Side-chain swaps in a nanobody against Kurthia thioredoxin

Target, thioredoxin from Kurthia: MSILHITNPQQINEQVATNKMVVLNFWATWCGPCRMFAEVLEQLDDNNDDIQVLKVNVDEHPEISEKFDVMGIPHTRVILNNSMYEPLVGHIPLEQLEPMLRSEIDGQ

Starting nanobody, numbered sequentially rather than by an antibody scheme: QVQLQESGGGLVQAGGSLRLSCAVSGIIFSTYFMYWYRQAPGKQRELVAIIFPNGTTDYADSAKGRFTISRDNTKNTVYLQMDNLKPEDTAVYYCNAWDSVNDYWGQGTQVTVSS

The predicted pose of the binder on its target:
């Protein structure tokens, strides 16, 4: 799967409707921890065909960030079975993130 | 002309339930993200719940487990089922329709929860 950079919220709605899990990440170029987390998200997407990663640049799309109640970055929302999970804030190593997400998918 | 009309507000005792409705006209409802917001006196407006065009939902922490947002695209209506109401839920509740270009708001409906 390729990571998708979101320019409008209809893309989020479409991807949620067509993928088992969506990982929606809010980031900005000035955000140091976002760079580290971007590497984690690339590996997550590469390793998992049933997880679609979406990225929203908060500087380019502040209106999307506001409507999703984003207060700080990196901010990540996991969407599975038409439900958004609690926000994940900050950098999370792949060895923590991937098993957590696999557990949620496999428990479905 | 775009109209969002909230209804179902009122006075309820703590622990009670209310169901808010928002009837929408003048847009292609099925393509809009629908929201409930609330504003208590002297406080900033806060998000309560979101429902995507496809039915995916999200809730503020204060609403999780007690409130349920739903939509009926055949009736152009979004709902907020509010259970186990608390005095802290007292506010004007606003319906909001958003598609990234347009941002439409209802006039609000008062919910008052007495102890």
């Amino acid at each position: 799967m390729s990571i998708l950079h979101i320019t409008n919220p209809q893309q989020i709605n479409e991807q949620v409707a067509t993928n088992k899990m969506v990982v929606l990440n809010f980031w900005a170029t000035w955000c140091g921890p976002c760079r580290m987390f971007a590497e984690v998200l690339e590996q997550l997407d590469d390793n998992n065909d049933d997880i679609q990663v979406l990225k929203v640049n908060v500087d380019e799309h502040p209106e999307i960030s506001e409507k999703f109640d984003v207060m700080g970055i990196p901010h990540t929302r996991v969407i599975l079975n038409n439900s958004m999970y609690e926000p994940l804030v900050g950098h999370i190593p792949l060895e923590q993130l991937e098993p957590m997400l696999r557990s949620e998918i496999d428990g479905q | 002309q775009v109209q969002l009309q909230e209804s179902g507000g009122g006075l309820v005792q703590a622990g009670g339930s209310l169901r808010l409705s928002c009837a929408v006209s003048g847009i292609i409802f099925s393509t809009y993200f629908m929201y409930w917001y609330r504003q208590a006196p002297g406080k900033q407006r806060e998000l309560v719940a979101i429902i995507f065009p496809n039915g995916t939902t999200d809730y503020a922490d204060s609403a999780k487990g007690r409130f349920t947002i739903s939509r009926d695209n055949t009736k152009n209506t979004v709902y907020l089922q509010m259970d186990n109401l608390k005095p802290e839920d007292t506010a004007v509740y606003y319906c909001n329709a958003w598609d990234s270009v347009n941002d439409y708001w209802g006039q609000g409906t008062q919910v008052t929860v007495s102890s």

Nothing was measured at the bench; every structure and outcome here is a computed prediction.

1. The first round made the swap S100F in CDR3, where the serine rested against the target's Pro9. Predicted affinity fell sharply. The variant could not be placed reliably on the target, perhaps because a phenyl ring needs more room than this spot offers.

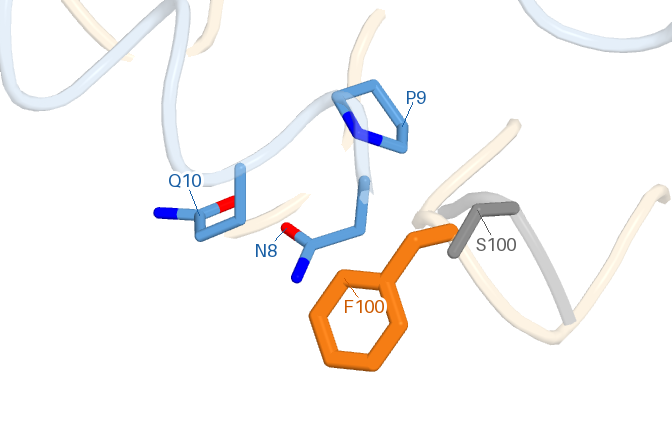
S100F beside the target's Asn8, Pro9 and Gln10, with the old side chain gray, the new one orange and target residues blue. The close-ups each come from a single predicted structure, whose polar contacts are dashed; only those that persist from model to model count as bonds in the text.

2. I50F changed a CDR2 isoleucine that only grazed the target's Lys67. The variant outperformed the starting design in silico by a wide margin and became the incumbent. Its new ring lay against the target's Phe68, and the binder's Phe52 picked up a contact with the target's Asn13. The longer, aromatic side chain probably reached a hydrophobic surface that isoleucine had left uncovered.

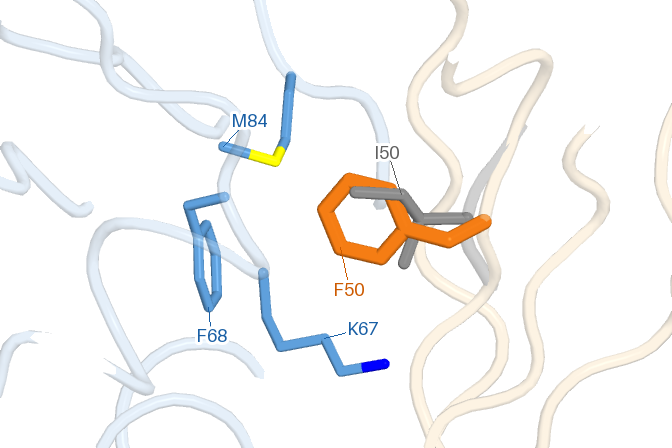
I50F with the target's Lys67, Phe68 and Met84.

3. F50R replaced that ring, and its contact with the target's Phe68, with a charged side chain. It ranked lower, so Phe50 stayed. Arginine still touched Phe68, hydrogen-bonded to the target's Lys67 backbone and formed a salt bridge with Asp69, but it also approached the target's Arg77. The binder's Phe52 gained the target's Ile79, while Leu47 and Trp98 lost the target's Asp69 and Glu63, respectively. Charge repulsion and poorer hydrophobic packing may have outweighed the added polar bonds.

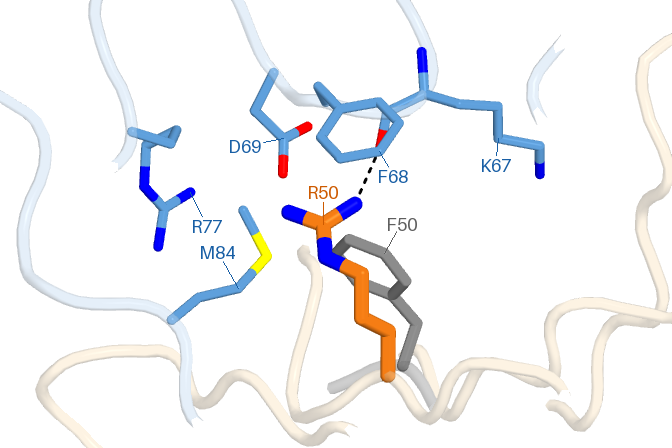
F50R among the target's Lys67, Phe68, Asp69, Arg77 and Met84.

4. N96Y altered a CDR3 asparagine that hydrogen-bonded to the target's Lys67. The calculation strongly disfavored it and yielded no dependable complex. Tyrosine can also accept a hydrogen bond, but its ring would hold that group much farther out.

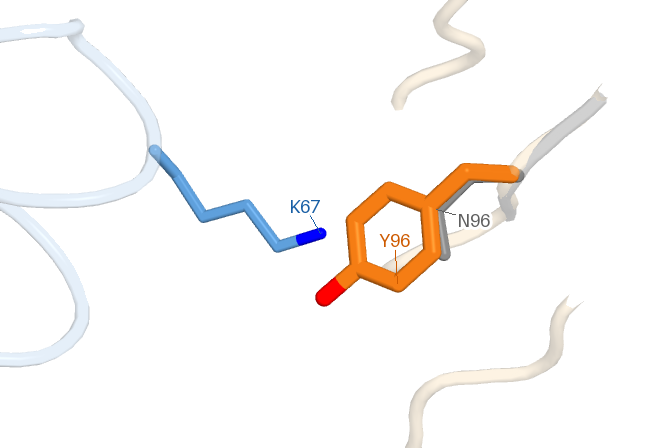
N96Y laid onto the earlier design's pose, with the target's Lys67.

5. In CDR1, T31F changed a residue whose backbone hydrogen-bonded to the target's Gln10. The variant underperformed the incumbent. That bond survived and the ring found no partner, while over in CDR2, Thr57 lost its backbone pairing with the target's Asn82 and Met84. The contacts do not explain how the effect traveled so far.

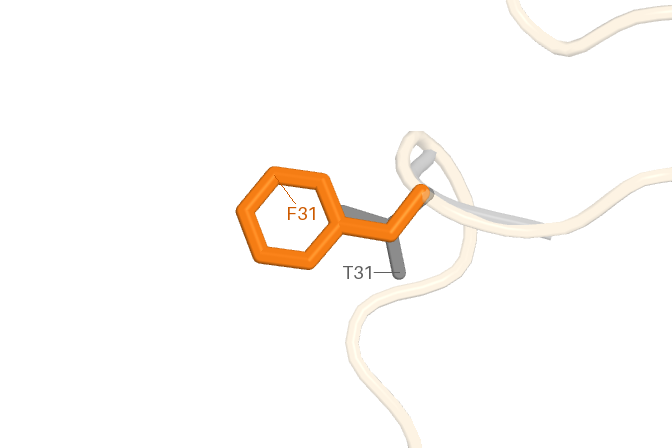
T31F, with no target residue close enough to be drawn.

6. D58Q swapped a CDR2 aspartate that formed a salt bridge with the target's Arg77 and leaned on Met84. It ranked far lower. Glutamine hydrogen-bonded to Arg77 and kept the Met84 contact, but the neighboring Thr57 lost its backbone bonds to the target's Asn82 and Met84. The longer side chain may have pushed the two backbones apart.

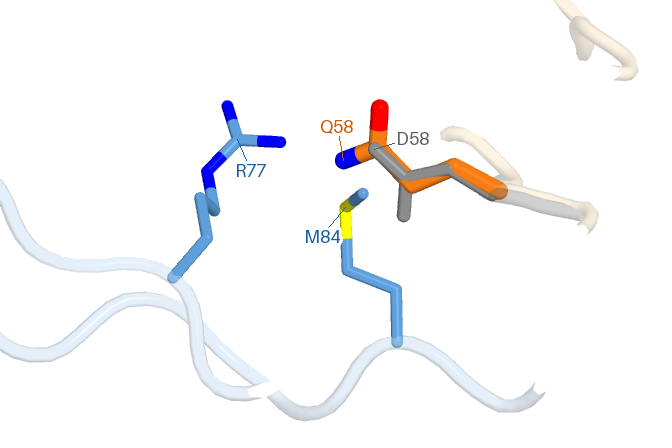
D58Q with the target's Arg77 and Met84.

7. W98S removed the CDR3 indole that lay across the target's Pro9, Glu63, Ile64 and Lys67. Predicted affinity dropped steeply, and no credible binding mode remained. Tryptophan spanned two target helices, a surface that serine is presumably far too small to cover.

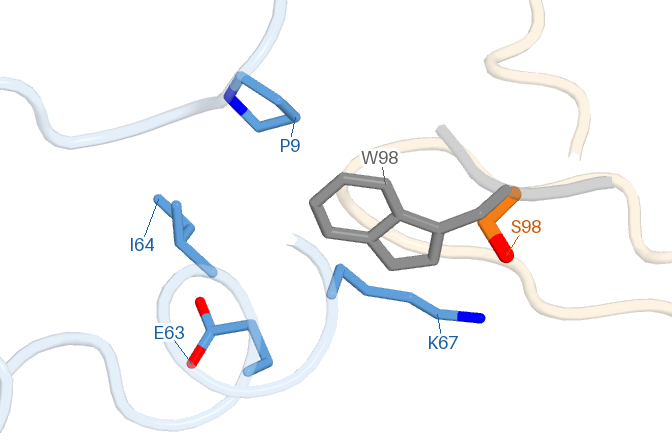
W98S laid onto the earlier design's pose, with the target's Pro9, Glu63, Ile64 and Lys67.

8. N96I put a branched hydrocarbon in place of the amide bonded to the target's Lys67. This variant fell far below the incumbent in silico, with its placement uncertain. Isoleucine is near asparagine in size but offers the lysine's amino group no acceptor, which suggests that polarity matters here as well as fit.

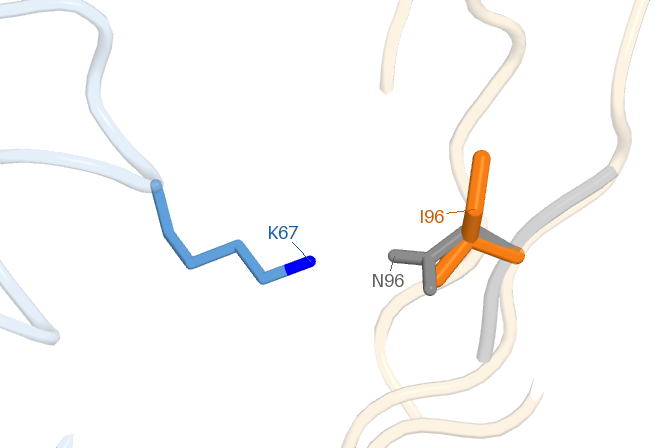
N96I laid onto the earlier design's pose, with the target's Lys67.

9. T56I changed a CDR2 threonine that touched the target's Val16, Asn82 and Ser83 and hydrogen-bonded to Asn82. The ranking was essentially unchanged, and the incumbent was kept. Isoleucine contacted Val16, Asn82 and Met84 without the hydrogen bond, and the binder's Phe50 also reached Met84. Meanwhile the target's Asn13 lost its contact with Phe52 and its backbone-mediated bonds with Asn54. Hydrophobic gains seem to have roughly offset these losses.

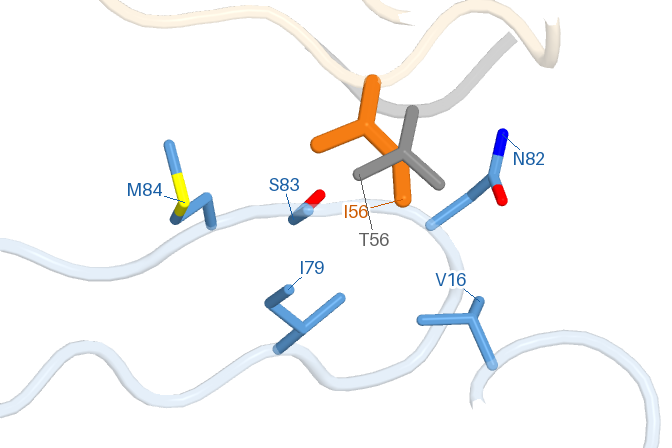
T56I with the target's Val16, Ile79, Asn82, Ser83 and Met84.

10. P53L replaced the CDR2 proline that sat against the target's Asn13. It was heavily disfavored by the calculation, which settled on no trustworthy pose. Proline restricts the backbone, so leucine may have loosened the turn presenting the binder's Phe52 and Asn54, besides adding bulk.

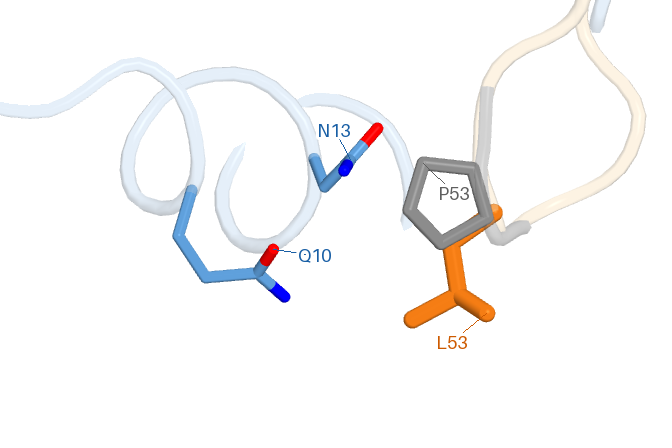
P53L near the target's Gln10 and Asn13.

11. N96K exchanged the hydrogen-bond partner of the target's Lys67 for another lysine. The variant ranked much lower and could not be positioned with confidence. Like charges would be expected to repel. More generally, tyrosine, isoleucine and lysine all lacked the short-reach acceptor that asparagine supplied.

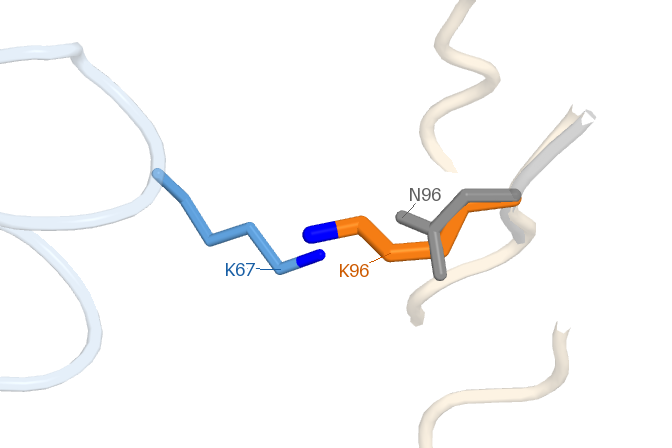
N96K laid onto the earlier design's pose, with the target's Lys67.

12. W98I substituted an aliphatic side chain for the tryptophan covering the target's Pro9, Glu63, Ile64 and Lys67. It underperformed by a large margin, leaving no well-defined complex. Taken with the serine result, this suggests that the site needs the indole's broad, flat face and that hydrophobicity alone is insufficient.

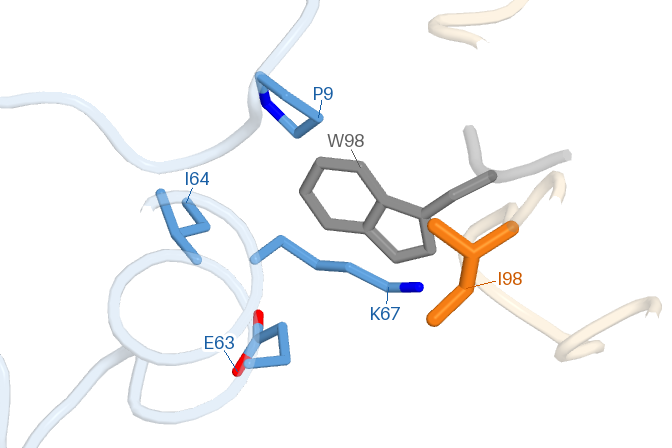
W98I laid onto the earlier design's pose, with the target's Pro9, Glu63, Ile64 and Lys67.

13. This round combined F52Q and P53Y in CDR2. The phenylalanine had nestled among the target's Ile12, Asn13, Phe68 and Met84, and the proline had touched Asn13. Predicted affinity fell a long way, and no reliable pose emerged. Either a polar group in that largely hydrophobic patch or the loss of proline could have been responsible.

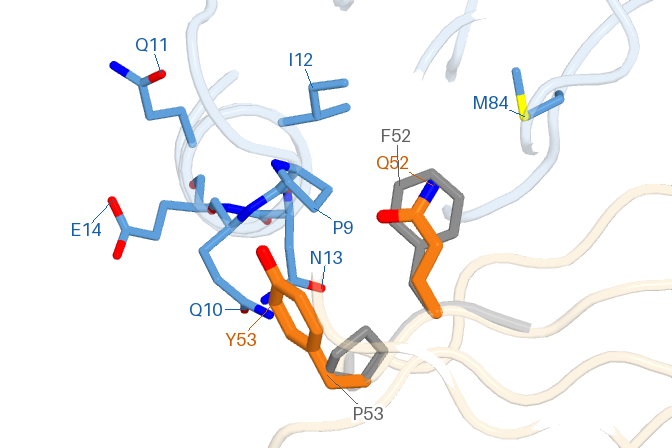
F52Q and P53Y laid onto the earlier design's pose, with the target's Pro9 through Glu14 and Met84.

14. N54S and D58I came together, also in CDR2. Asn54 had touched the target's Asn13 and bonded to it through side chain and backbone, while Asp58 had engaged the target's Arg77 and Met84. The pair ranked far below the incumbent. Ser54 retained only a hydrogen bond to Asn13, and Ile58 lay against the target's Val16 and Met84, without Arg77. The binder shifted: its Tyr59 paired with Met84's backbone and its Lys64 met the target's Ser83, but its Thr31, Tyr35 and Leu47 lost interactions with the target's Gln10, Lys67 and Asp69, respectively. Weaker polar anchoring may have let it slide, though neither swap can be blamed alone.

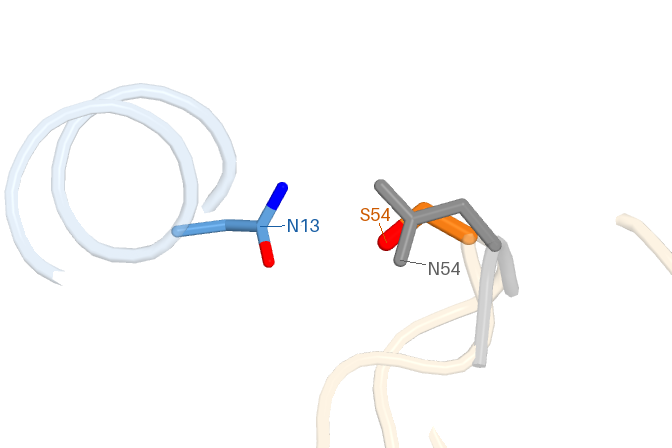
N54S with the target's Asn13, the old binder laid onto the new pose.

15. P53S put a small polar residue where proline met the target's Asn13. The calculation strongly disfavored it, and the arrangement of the complex was unresolved. Since small serine fared as poorly as leucine, loss of proline's ring and backbone constraint was a likelier cause than crowding.

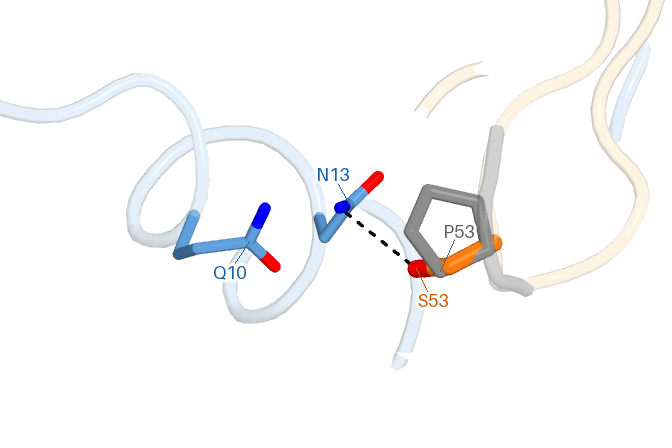
P53S near the target's Gln10 and Asn13.

16. T31K in CDR1 was paired with D103S in CDR3. The threonine's backbone had bonded to the target's Gln10, and the aspartate had formed a salt bridge with the target's Lys67. In silico the variant underperformed severely, with no convincing pose. Losing the salt bridge was a plausible cause, but position 31 had already proved sensitive, and the effects could not be separated.

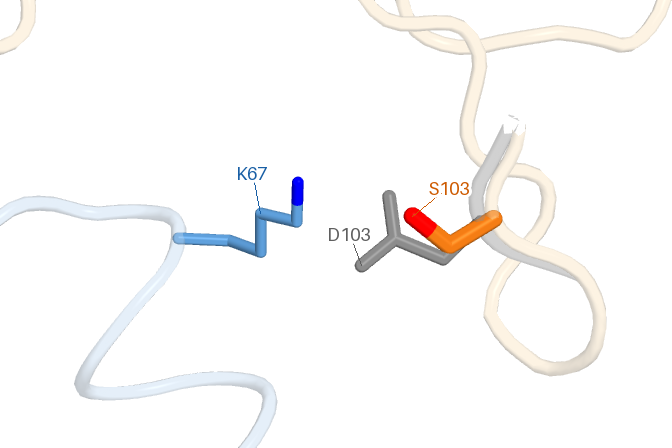
D103S laid onto the earlier design's pose, with the target's Lys67.

17. D58S shortened the CDR2 side chain that paired with the target's Arg77 and touched Met84. Predicted affinity rose, and this became the incumbent, carrying Phe50 along. Serine hydrogen-bonded to Arg77 and still met Met84, although the binder's Thr56 lost its hydrogen bond to the target's Asn82. The salt bridge was therefore dispensable. Unlike glutamine, serine preserved Thr57's backbone pairing, and it may be cheaper to bury than a carboxylate.

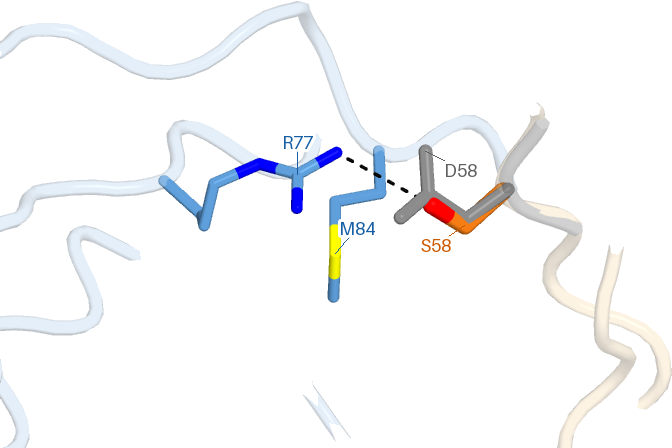
D58S with the target's Arg77 and Met84.

18. S100G and N102S were made together in CDR3. Ser100 had rested on the target's Pro9, while Asn102 had no lasting target contact. The pair outperformed the incumbent, and both swaps were kept. Gly100 only brushed Pro9 and Ser102 remained unengaged, so direct contacts did not explain the gain. The loop may have settled more easily, but neither swap was tested alone.

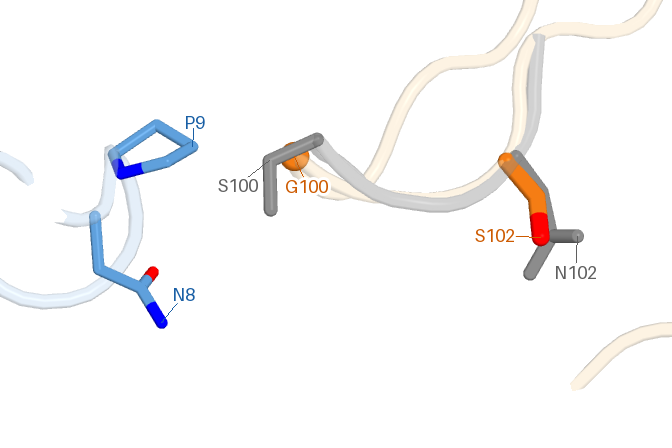
S100G and N102S near the target's Asn8 and Pro9.

The best design carried I50F, D58S, S100G and N102S and ranked far above the start. Its confidently predicted interface again included the bond from Thr56 to the target's Asn82, along with one from Asp99's backbone to the target's Gln10.

Final nanobody: QVQLQESGGGLVQAGGSLRLSCAVSGIIFSTYFMYWYRQAPGKQRELVAFIFPNGTTSYADSAKGRFTISRDNTKNTVYLQMDNLKPEDTAVYYCNAWDGVSDYWGQGTQVTVSS

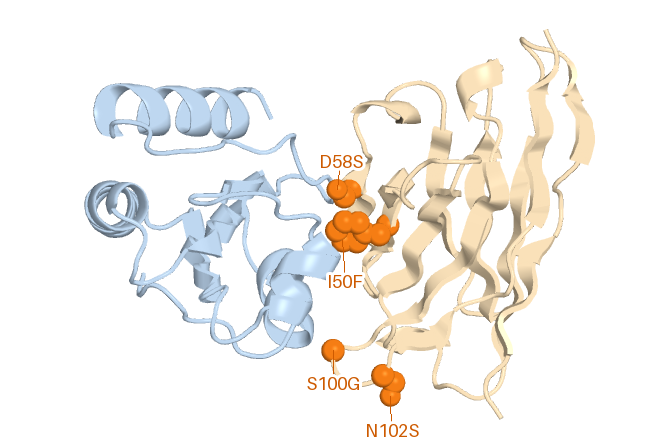
The final complex, with the target pale blue, the binder pale orange and the side chains that differ from the start as orange spheres.

For this target, the predictions favor aromatic coverage bordered by compact polar groups. The binder's Phe50 and Phe52 suit the patch around the target's Phe68 and Met84, and Trp98 suits the surface from the target's Pro9 to Lys67. That lysine appears to want well-placed oxygen acceptors, supplied by the binder's Asn96 and Asp103. In CDR2, the calculation favors proline at 53 beside the target's Asn13, an intact backbone pairing at Thr57, and a small hydrogen-bonding residue at 58 facing the target's Arg77. Asn54 also bonds to Asn13, although it, Phe52 and Asp103 were changed only in combinations. Position 56 accepts threonine or isoleucine. The predictions argue against bulky rings at 31 and 100, arginine at 50, glutamine at 58, shrinking Trp98, and replacing Pro53 or Asn96.